The target is a TBC1 domain-containing protein from Sauria.

Target sequence: MSDDDRKEVVNIQTWINKPDIKHHFPCSEVKESGHMFPSHLLVTTTHMYCLREIVSRKGFAYIQSRQALNAVVKITSKKKHPELITFKYGNSTASGIEILAIERYLIPNAGDATKAIKLQIMKVLDALES

Starting nanobody, numbered sequentially rather than by an antibody scheme: EVQLVESGGGLVQPGGSLTLSCAASGFISSRYNMAWYRQAPGKKRELVAGITSDGSTKYADSVKGRFTISRDNAKNSVYLQMNSLRAEDTAVYYCAAIRLGTLDSDFAKYWGQGTLVTVSS

Structure prediction before any mutation:
Amino acid sequence: MSDDDRKEVVNIQTWINKPDIKHHFPCSEVKESGHMFPSHLLVTTTHMYCLREIVSRKGFAYIQSRQALNAVVKITSKKKHPELITFKYGNSTASGIEILAIERYLIPNAGDATKAIKLQIMKVLDALES
Amino acid sequence: EVQLVESGGGLVQPGGSLTLSCAASGFISSRYNMAWYRQAPGKKRELVAGITSDGSTKYADSVKGRFTISRDNAKNSVYLQMNSLRAEDTAVYYCAAIRLGTLDSDFAKYWGQGTLVTVSS
């Protein structure tokens, strides 16, 4: 039995309309193999979610990932592929940086999307420092 | 009041040296990654050198071997030693306090107002 059979299935429009959603970026989730999955990147006040579309069930998605915005330690892209954004998550402590997860998304208008995401990350960090 | 204040800029001949200082007040700079950026007329702002909270350093390729970043946590200050200066080093130099384990200027919480370095004969 694969773990994919047990992933939570959600209605995309219901999730997009949640009150604390700040941003929605249609995108493709890109795996290390190069496989691409139509997805939605949703940014709340505190978290970022990847909803992977279910091809056979229009309007529905698996919750593929859930990451705290204050766990983002790096956001990068390569010059050859500016629309392909790499997010690295982990711990940033006085002793150094520990990378715990890496996710890649192909995002139309990636420059605007990453700027919005960085601003929301800064808001989370400002709230924690208060 | 939180401030980063750069000093030490000026006019220098090619091959000369300058030391830039960045004094932090109103916050503890050792909790941040500290970096020097520069912006020449008509160019985008670029990272020159950074020092993370754990002491690791990073340099732009164009300044490696010539510039050295350091920090003195007791004085709440960061320094940039600039040797073998060239005309292309002419720019306004900015000190920044950057959050997270990155030197991405989009995560800078505090910026200094800049100090001008002119390398000219």
């Amino acid at each position: 039995m694969s773990d994919d059979d047990r992933k939570e299935v959600v209605n995309i429009q219901t999730w997009i309309n949640k009150p604390d959603i700040k941003h929605h970026f249609p995108c493709s989730e890109v795996k290390e193999s190069g496989h691409m999955f139509p997805s939605h990147l949703l940014v709340t006040t505190t978290h970022m979610y990847c909803l992977r579309e279910i091809v056979s069930r229009k309007g529905f998605a698996y919750i593929q990932s859930r990451q705290a915005l204050n766990a983002v330690v790096k956001i990068t892209s390569k010059k050859k592929h500016p629309e392909l954004i790499t997010f690295k998550y982990g711990n940033s402590t006085a002793s150094g940086i520990e990378i715990l997860a890496i996710e890649r998304y192909l995002i139309p208008n990636a420059g605007d999307a990453t700027k919005a995401i960085k601003l929301q990350i800064m808001k989370v960090l400002d709230a924690l420092e208060s | 009041e939180v401030q980063l204040v750069e000093s030490g800029g000026g006019l220098v001949q090619p091959g000369g040296s300058l030391t830039l200082s960045c004094a932090a007040s109103g916050f503890i700079s050792s909790r941040y990654n500290m970096a020097w950026y520069r912006q020449a007329p008509g160019k985008k702002r670029e990272l020159v050198a950074g020092i993370t909270s754990d002491g690791s350093t990073k340099y732009a390729d164009s300044v490696k071997g010539r510039f050295t970043i350091s920090r003195d946590n007791a004085k709440n200050s960061v320094y940039l030693q600039m040797n073998s200066l060239r005309a292309e080093d002419t720019a306004v130099y900015y000190c920044a306090a950057i959050r997270l384990g990155t030197l991405d200027s989009d995560f800078a919480k505090y910026w200094g107002q800049g100090t001008l370095v002119t390398v000219s004969s």

All structures and effects on binding described here are computed predictions, not measurements.

What happens when the binder's Tyr32 changes to Asn, Arg99 to Met, Leu100 to Tyr and Thr102 to Val? Arg99, in CDR3, lies against target Met122 and Leu125, hydrogen-bonds to the Leu125 backbone and forms salt bridges with Asp126 and Glu129. The other three only graze the target.

The combination is computed to be unfavorable, and no reliable pose emerges. Losing arginine's charge beside an acidic stretch of helix is a plausible cause, though no replacement is isolated.

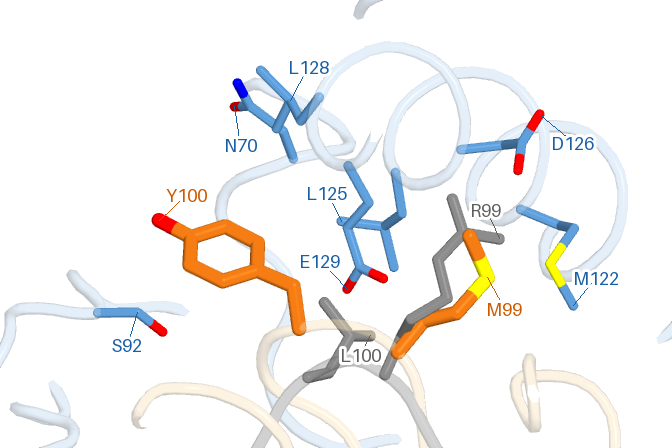
Arg99 to Met and Leu100 to Tyr near target Leu125, Asp126 and Glu129, with old side chains gray, new ones orange and target residues blue. Dashes in these pictures mark polar contacts in a single prediction; some don't hold up in repeat predictions, and the text doesn't count them.

How does the starting binder respond to changing Leu100 to Trp and Asp106 to Tyr in CDR3? Leu100 brushes target Val72, Val73 and Leu125, while Asp106 forms a salt bridge with target Lys118.

The modelled interaction gets weaker, and the binder cannot be placed with confidence. The lost charge pair or the added bulk could be responsible.

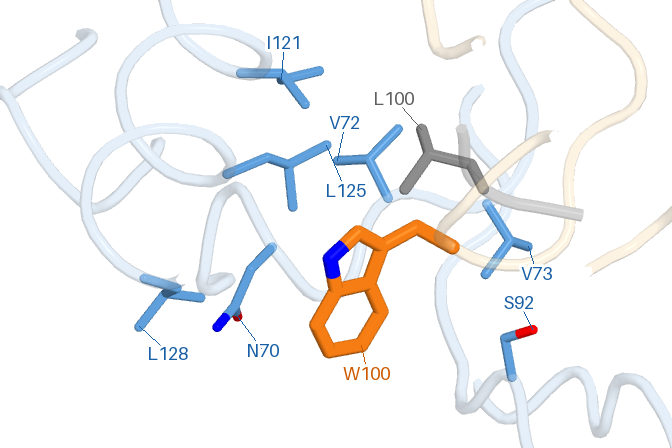
Leu100 to Trp beside target Val72, Val73 and Leu125.

What about taking the binder's Tyr32 to Leu and Arg99 to Glu? Tyr32, in CDR1, just reaches target Glu129, one of Arg99's acidic partners.

This round is computed to be unfavorable, with no dependable pose. A glutamate here would probably be repelled by target Asp126 and Glu129.

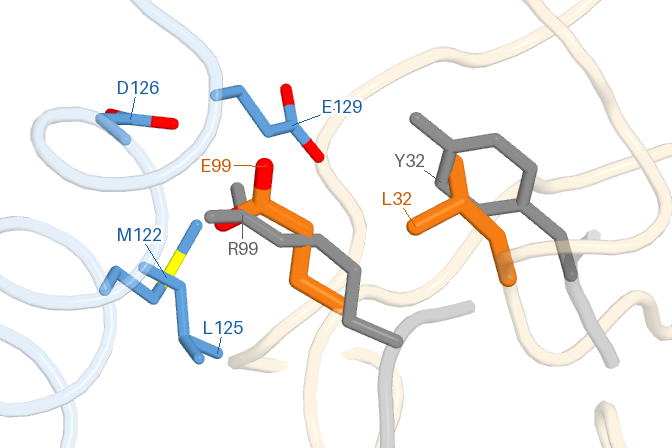
Arg99 to Glu and Tyr32 to Leu near target Asp126 and Glu129.

What follows from changing the binder's Asn33 to Gly, Thr52 to Ser, Leu100 to Gly and Lys109 to Ser? The first two lack steady contacts, Leu100 touches lightly, and Lys109 in CDR3 pairs with target Asp126 and Glu129.

The modelled interaction weakens and the pose becomes uncertain. Removing the lysine's salt bridges may matter, as may loosening the loops with glycines.

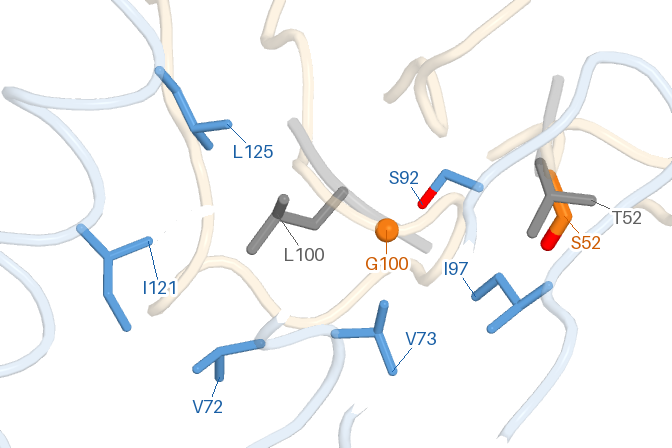
Leu100 to Gly and Thr52 to Ser with target Val73, Ser92, Ile97 and Leu125.

What does Arg99 to Thr do alone, at the binder position facing target Met122, Leu125, Asp126 and Glu129?

It is computed to be unfavorable and leaves no trustworthy pose. Threonine is short and neutral, so it presumably cannot lie along the helix and pair with the acids as arginine does.

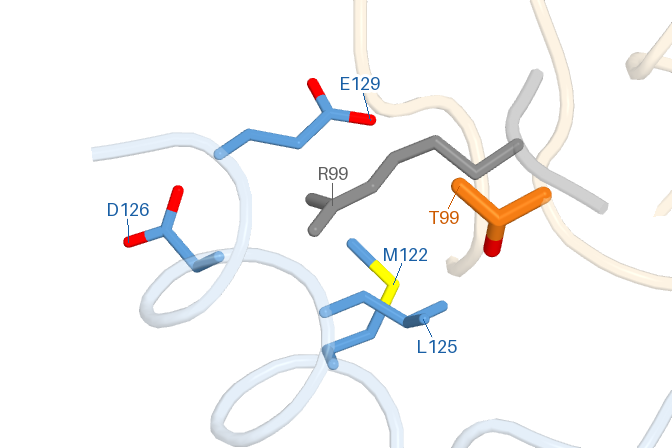
Arg99 to Thr opposite target Met122, Leu125, Asp126 and Glu129.

How do Tyr32 to Ala and Arg99 to Val fare, given that both binder residues reach target Glu129?

The modelled interaction gets weaker, without a settled pose. Small nonpolar side chains seem to offer this partly acidic surface too little.

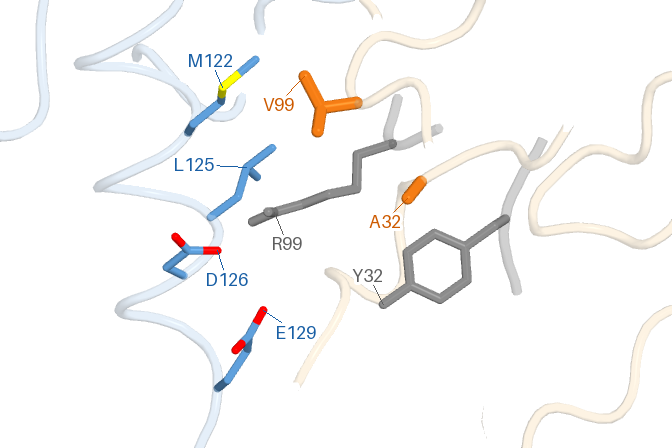
Arg99 to Val and Tyr32 to Ala near target Leu125 and Glu129.

What if the binder's Ser53, a CDR2 residue without steady contacts, goes to Asp and the salt-bridging Arg99 to Leu?

The pair is computed to be unfavorable, and placement is unreliable. Leucine might suit target Met122 and Leu125, but like every substitute tried so far at position 99, it lacks positive charge.

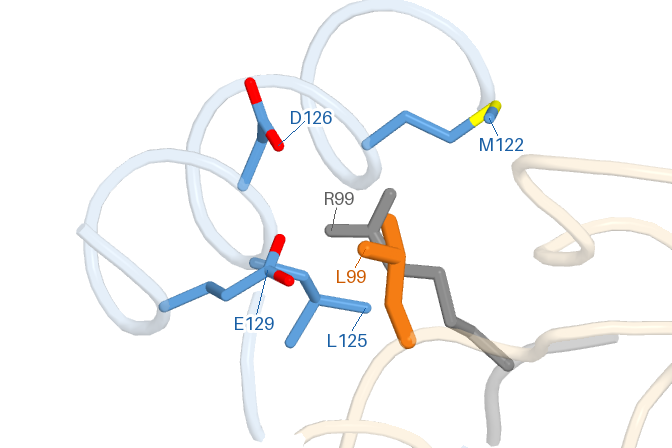
Arg99 to Leu beside target Met122, Leu125 and Asp126.

Does it matter if the binder's Thr102, which skims target Val73 and Lys74, changes to Val?

The modelled interaction weakens and yields no convincing pose, so the starting design is still the running best. Valine has nearly threonine's shape, which suggests that the hydroxyl or its polarity is useful in this setting.

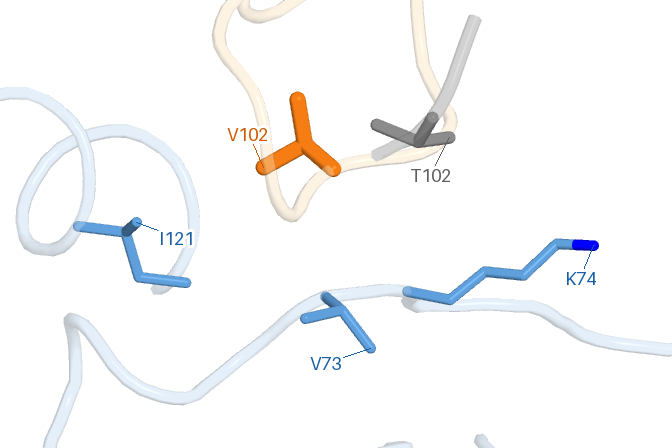
Thr102 to Val, laid onto the earlier design's pose, near target Val73 and Lys74.

What comes of changing Ser56 to Gly and Lys58 to Glu in the binder's CDR2, where neither has a steady target contact?

The pair is computed to be favorable and becomes the running best. The pose shifts: Gly56 makes a backbone-to-backbone hydrogen bond with target Ala94, and Glu58 rests against target Ile97 and bonds to its backbone. Binder Thr52 also settles against target Ser92, and binder Leu103 against Ile97. Glycine may permit a close approach to the target loop, while glutamate can accept a backbone hydrogen bond that lysine's side chain cannot.

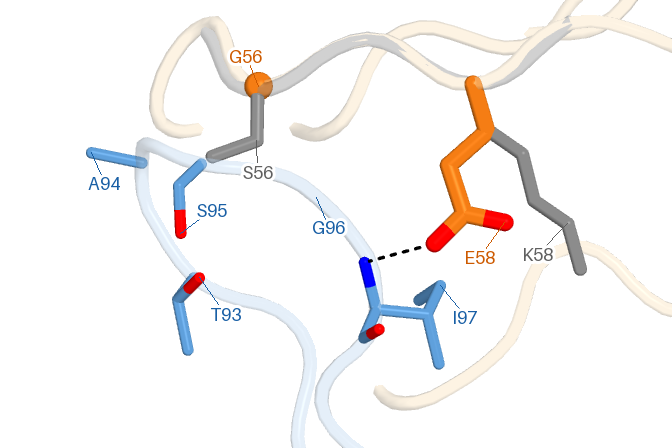
Ser56 to Gly and Lys58 to Glu along target Thr93 through Ile97, with the old binder laid onto the new pose.

What is the effect of Leu103 to Met, where the binder's CDR3 now leans on target Ile97?

The modelled interaction gets weaker. Methionine still meets Ile97, but binder Glu58 loses its packing and hydrogen bond there. Leucine's branched shape may better support that shared arrangement.

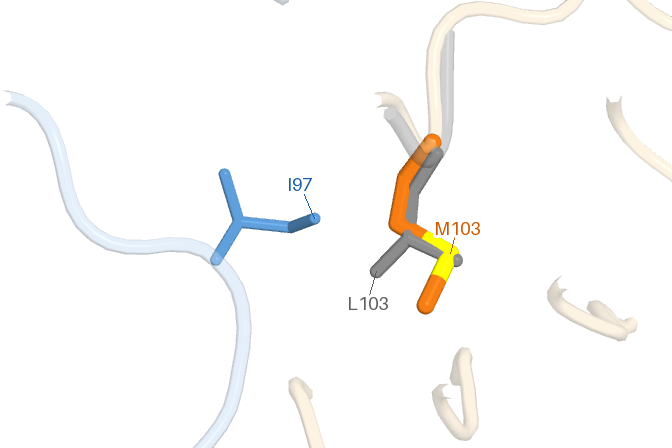
Leu103 to Met against target Ile97.

How does the binder respond to Asp54 to Tyr and Leu100 to Gln? Asp54, in CDR2, grazes target Ser92, Thr93 and Ala94, and Leu100 grazes target Leu125.

The modelled interaction gets stronger, and both replacements carry forward. Tyr54 lies against Ser92 through Ala94, Gln100 lightly meets Ser92 and Leu125, and binder Arg31 gains a hydrogen bond to the backbone of target Leu128. The ring's broader surface may help, but either replacement could account for the gain.

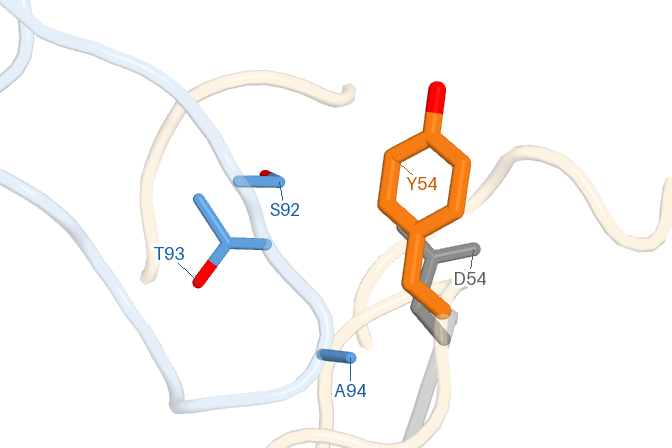
Asp54 to Tyr beside target Ser92, Thr93 and Ala94.

What about the binder's Ser29 to Phe and Thr102 to Gly? Ser29, in CDR1, has no steady contact, while Thr102 now sits against target Val73 and bonds to its backbone.

The modelled interaction is about unchanged, and the running best stays. Phe29 finds no partner, Gly102 only brushes the target, and binder Arg31, Arg99 and Phe107 lose contact with target Leu128, Met122 and Lys118, respectively. The contacts do not explain why these losses cost so little.

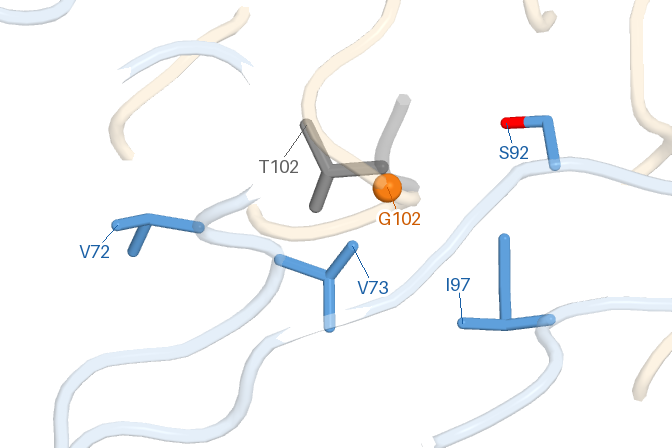
Thr102 to Gly near target Val73, Ser92 and Ile97.

What if that same Ser29 to Phe accompanies Tyr54 to Asp, replacing the binder's ring over target Ser92 through Ala94?

The result is computed to be roughly neutral, and neither replacement is kept. Asp54 still meets Ala94, while binder Arg31 loses its hydrogen bond and binder Glu58 its contact with target Gly96. Tyrosine therefore seems dispensable, hinting that Gln100 contributes to the earlier gain.

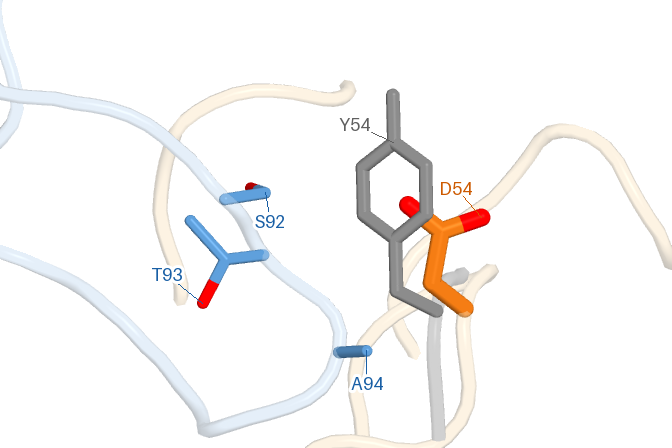
Tyr54 to Asp beside target Ser92, Thr93 and Ala94.

How do the binder's Thr57 to Leu and Phe107 to Tyr fare? Thr57, in CDR2, skims target Ser95 and Gly96; Phe107, in CDR3, nestles against target Lys118, Ile121 and Met122.

They are computed to be unfavorable. Leu57 keeps the same light contacts, but Tyr107 and binder Asp106 no longer pack against Lys118. The added hydroxyl may fit this largely nonpolar patch poorly, although Leu57 cannot be ruled out.

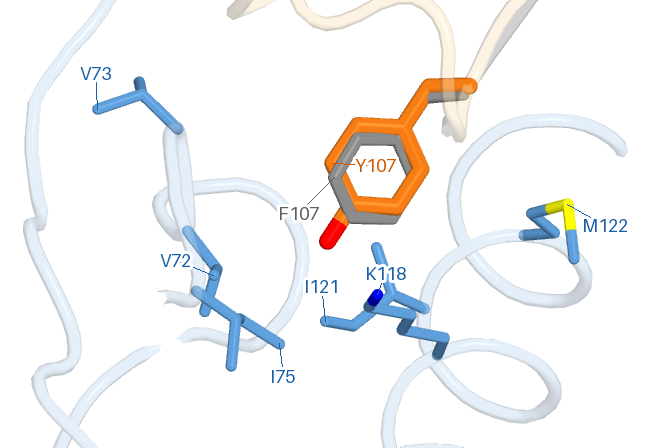
Phe107 to Tyr among target Lys118, Ile121 and Met122.

What happens with the binder's Glu58 to Lys and Thr102 to Gly? Glu58 lies against target Gly96 and Ile97 and bonds to the Ile97 backbone, while Thr102 holds target Val73.

The modelled interaction gets far weaker. Lys58 has no steady contact, and Gly102 only faint ones. Since Gly102 is tolerated alongside Phe29, losing Glu58 is the likelier cause.

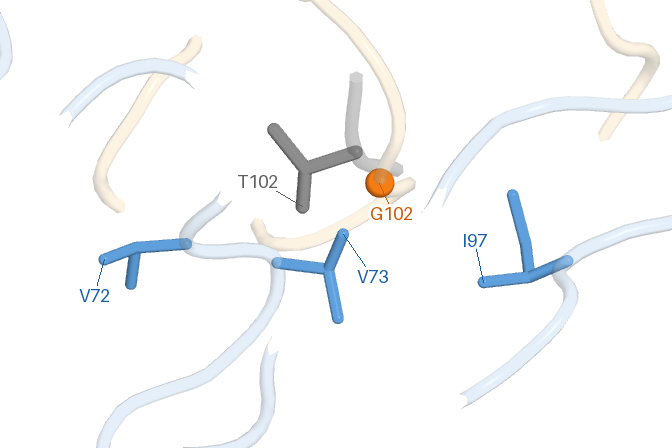
Thr102 to Gly with target Val72, Val73 and Ile97.

What results from the binder's Ile28 to Thr, Ser53 to Arg, Thr57 to Met and Thr102 to Gly? The first two lack steady contacts, Thr57 skims target Ser95 and Gly96, and Thr102 bonds to target Val73.

The set is computed to be favorable and becomes the running best. Thr28 and Arg53 find no steady partners, and Met57 and Gly102 touch only lightly. Binder Arg31 and Gly101 lose hydrogen bonds, binder Asp104 loses a salt bridge with target Lys74, and binder Lys44 nears the like-charged target Lys79. These contacts leave the gain unexplained.

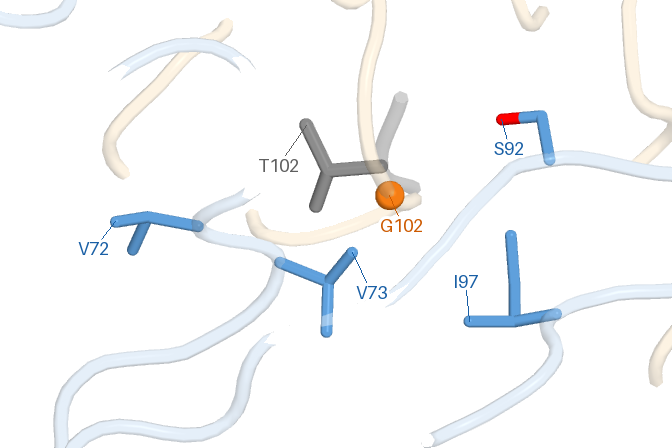
Thr102 to Gly beside target Val73, Ser92 and Ile97.

What if the binder's Gly56 goes to Lys, Gly102 to Glu, Leu103 to Ile and Asp104 to Asn? Gly56 borders the target loop around Ala94, Gly102 and Asp104 graze the region around target Val73, and Leu103 rests on target Ile97.

This round is computed to be strongly unfavorable, with no credible pose. Long charged side chains may crowd the spaces beside the glycines, but the four effects cannot be separated.

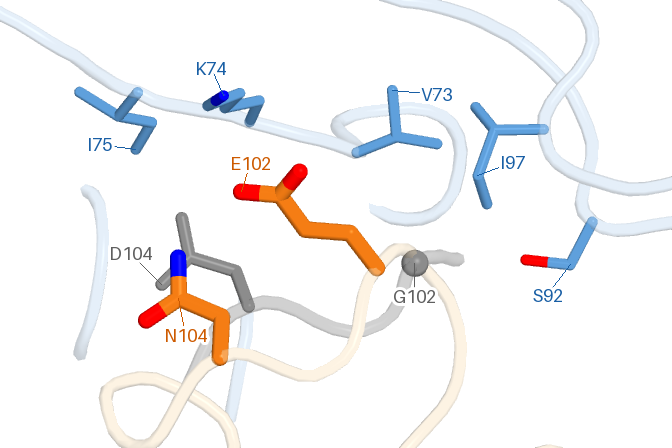
Gly102 to Glu and Asp104 to Asn near target Val73, Lys74, Ser92 and Ile97.

What does Asp104 to Ser do alone, where the binder's CDR3 lightly meets target Val73, Lys74 and Ile75?

The modelled interaction gets stronger, and the replacement is kept. Ser104 only brushes Val73, but binder Gly101 gains hydrogen bonding to target Ser92, including a backbone-to-backbone link. With the aspartate's salt bridge already gone, a smaller neutral residue may let the loop settle against that strand.

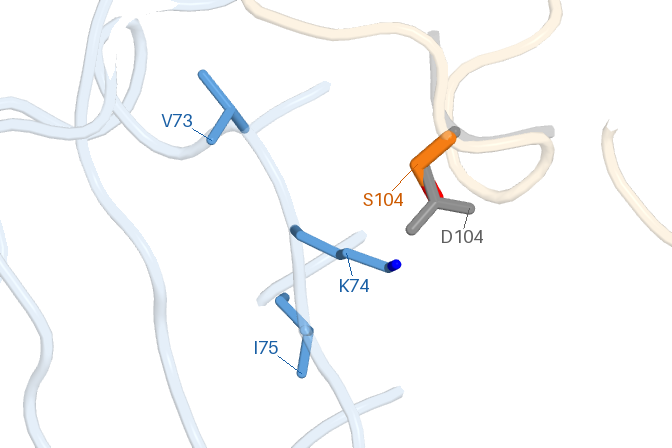
Asp104 to Ser beside target Val73, Lys74 and Ile75.

This design is the overall best, with a confidently predicted interface and a far stronger modelled interaction than the start. It carries Ile28 to Thr, Ser53 to Arg, Asp54 to Tyr, Ser56 to Gly, Thr57 to Met, Lys58 to Glu, Leu100 to Gln, Thr102 to Gly and Asp104 to Ser.

Final sequence: EVQLVESGGGLVQPGGSLTLSCAASGFTSSRYNMAWYRQAPGKKRELVAGITRYGGMEYADSVKGRFTISRDNAKNSVYLQMNSLRAEDTAVYYCAAIRQGGLSSDFAKYWGQGTLVTVSS

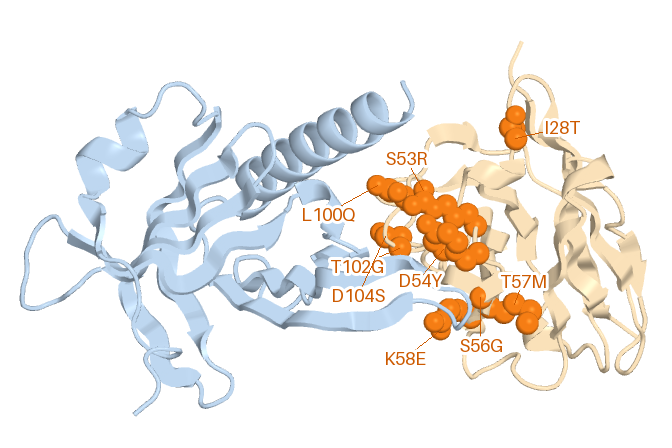
The final complex, with the target pale blue, the binder pale orange and side chains that differ from the start as orange spheres.

Along the target's helix, the predictions favor positive binder residues, Arg99 and Lys109, facing the acidic Asp126 and Glu129 patch, and an acidic Asp106 paired with target Lys118. They also favor the nonpolar ring of binder Phe107 against target Val72, Lys118 and Ile121.

Along target Ser92 through Ile97, they favor binder Glu58 as a hydrogen-bond acceptor, Leu103 for nonpolar packing, and Gly56 and Gly101 for backbone pairing. Binder position 104 prefers serine to aspartate, 102 accepts threonine or glycine, and 54 tolerates tyrosine or aspartate. The predictions argue against removing the binder's Arg99, restoring Lys58, or introducing Val102 or Met103, and, less certainly, against Tyr107 or long charged side chains at 56 and 102.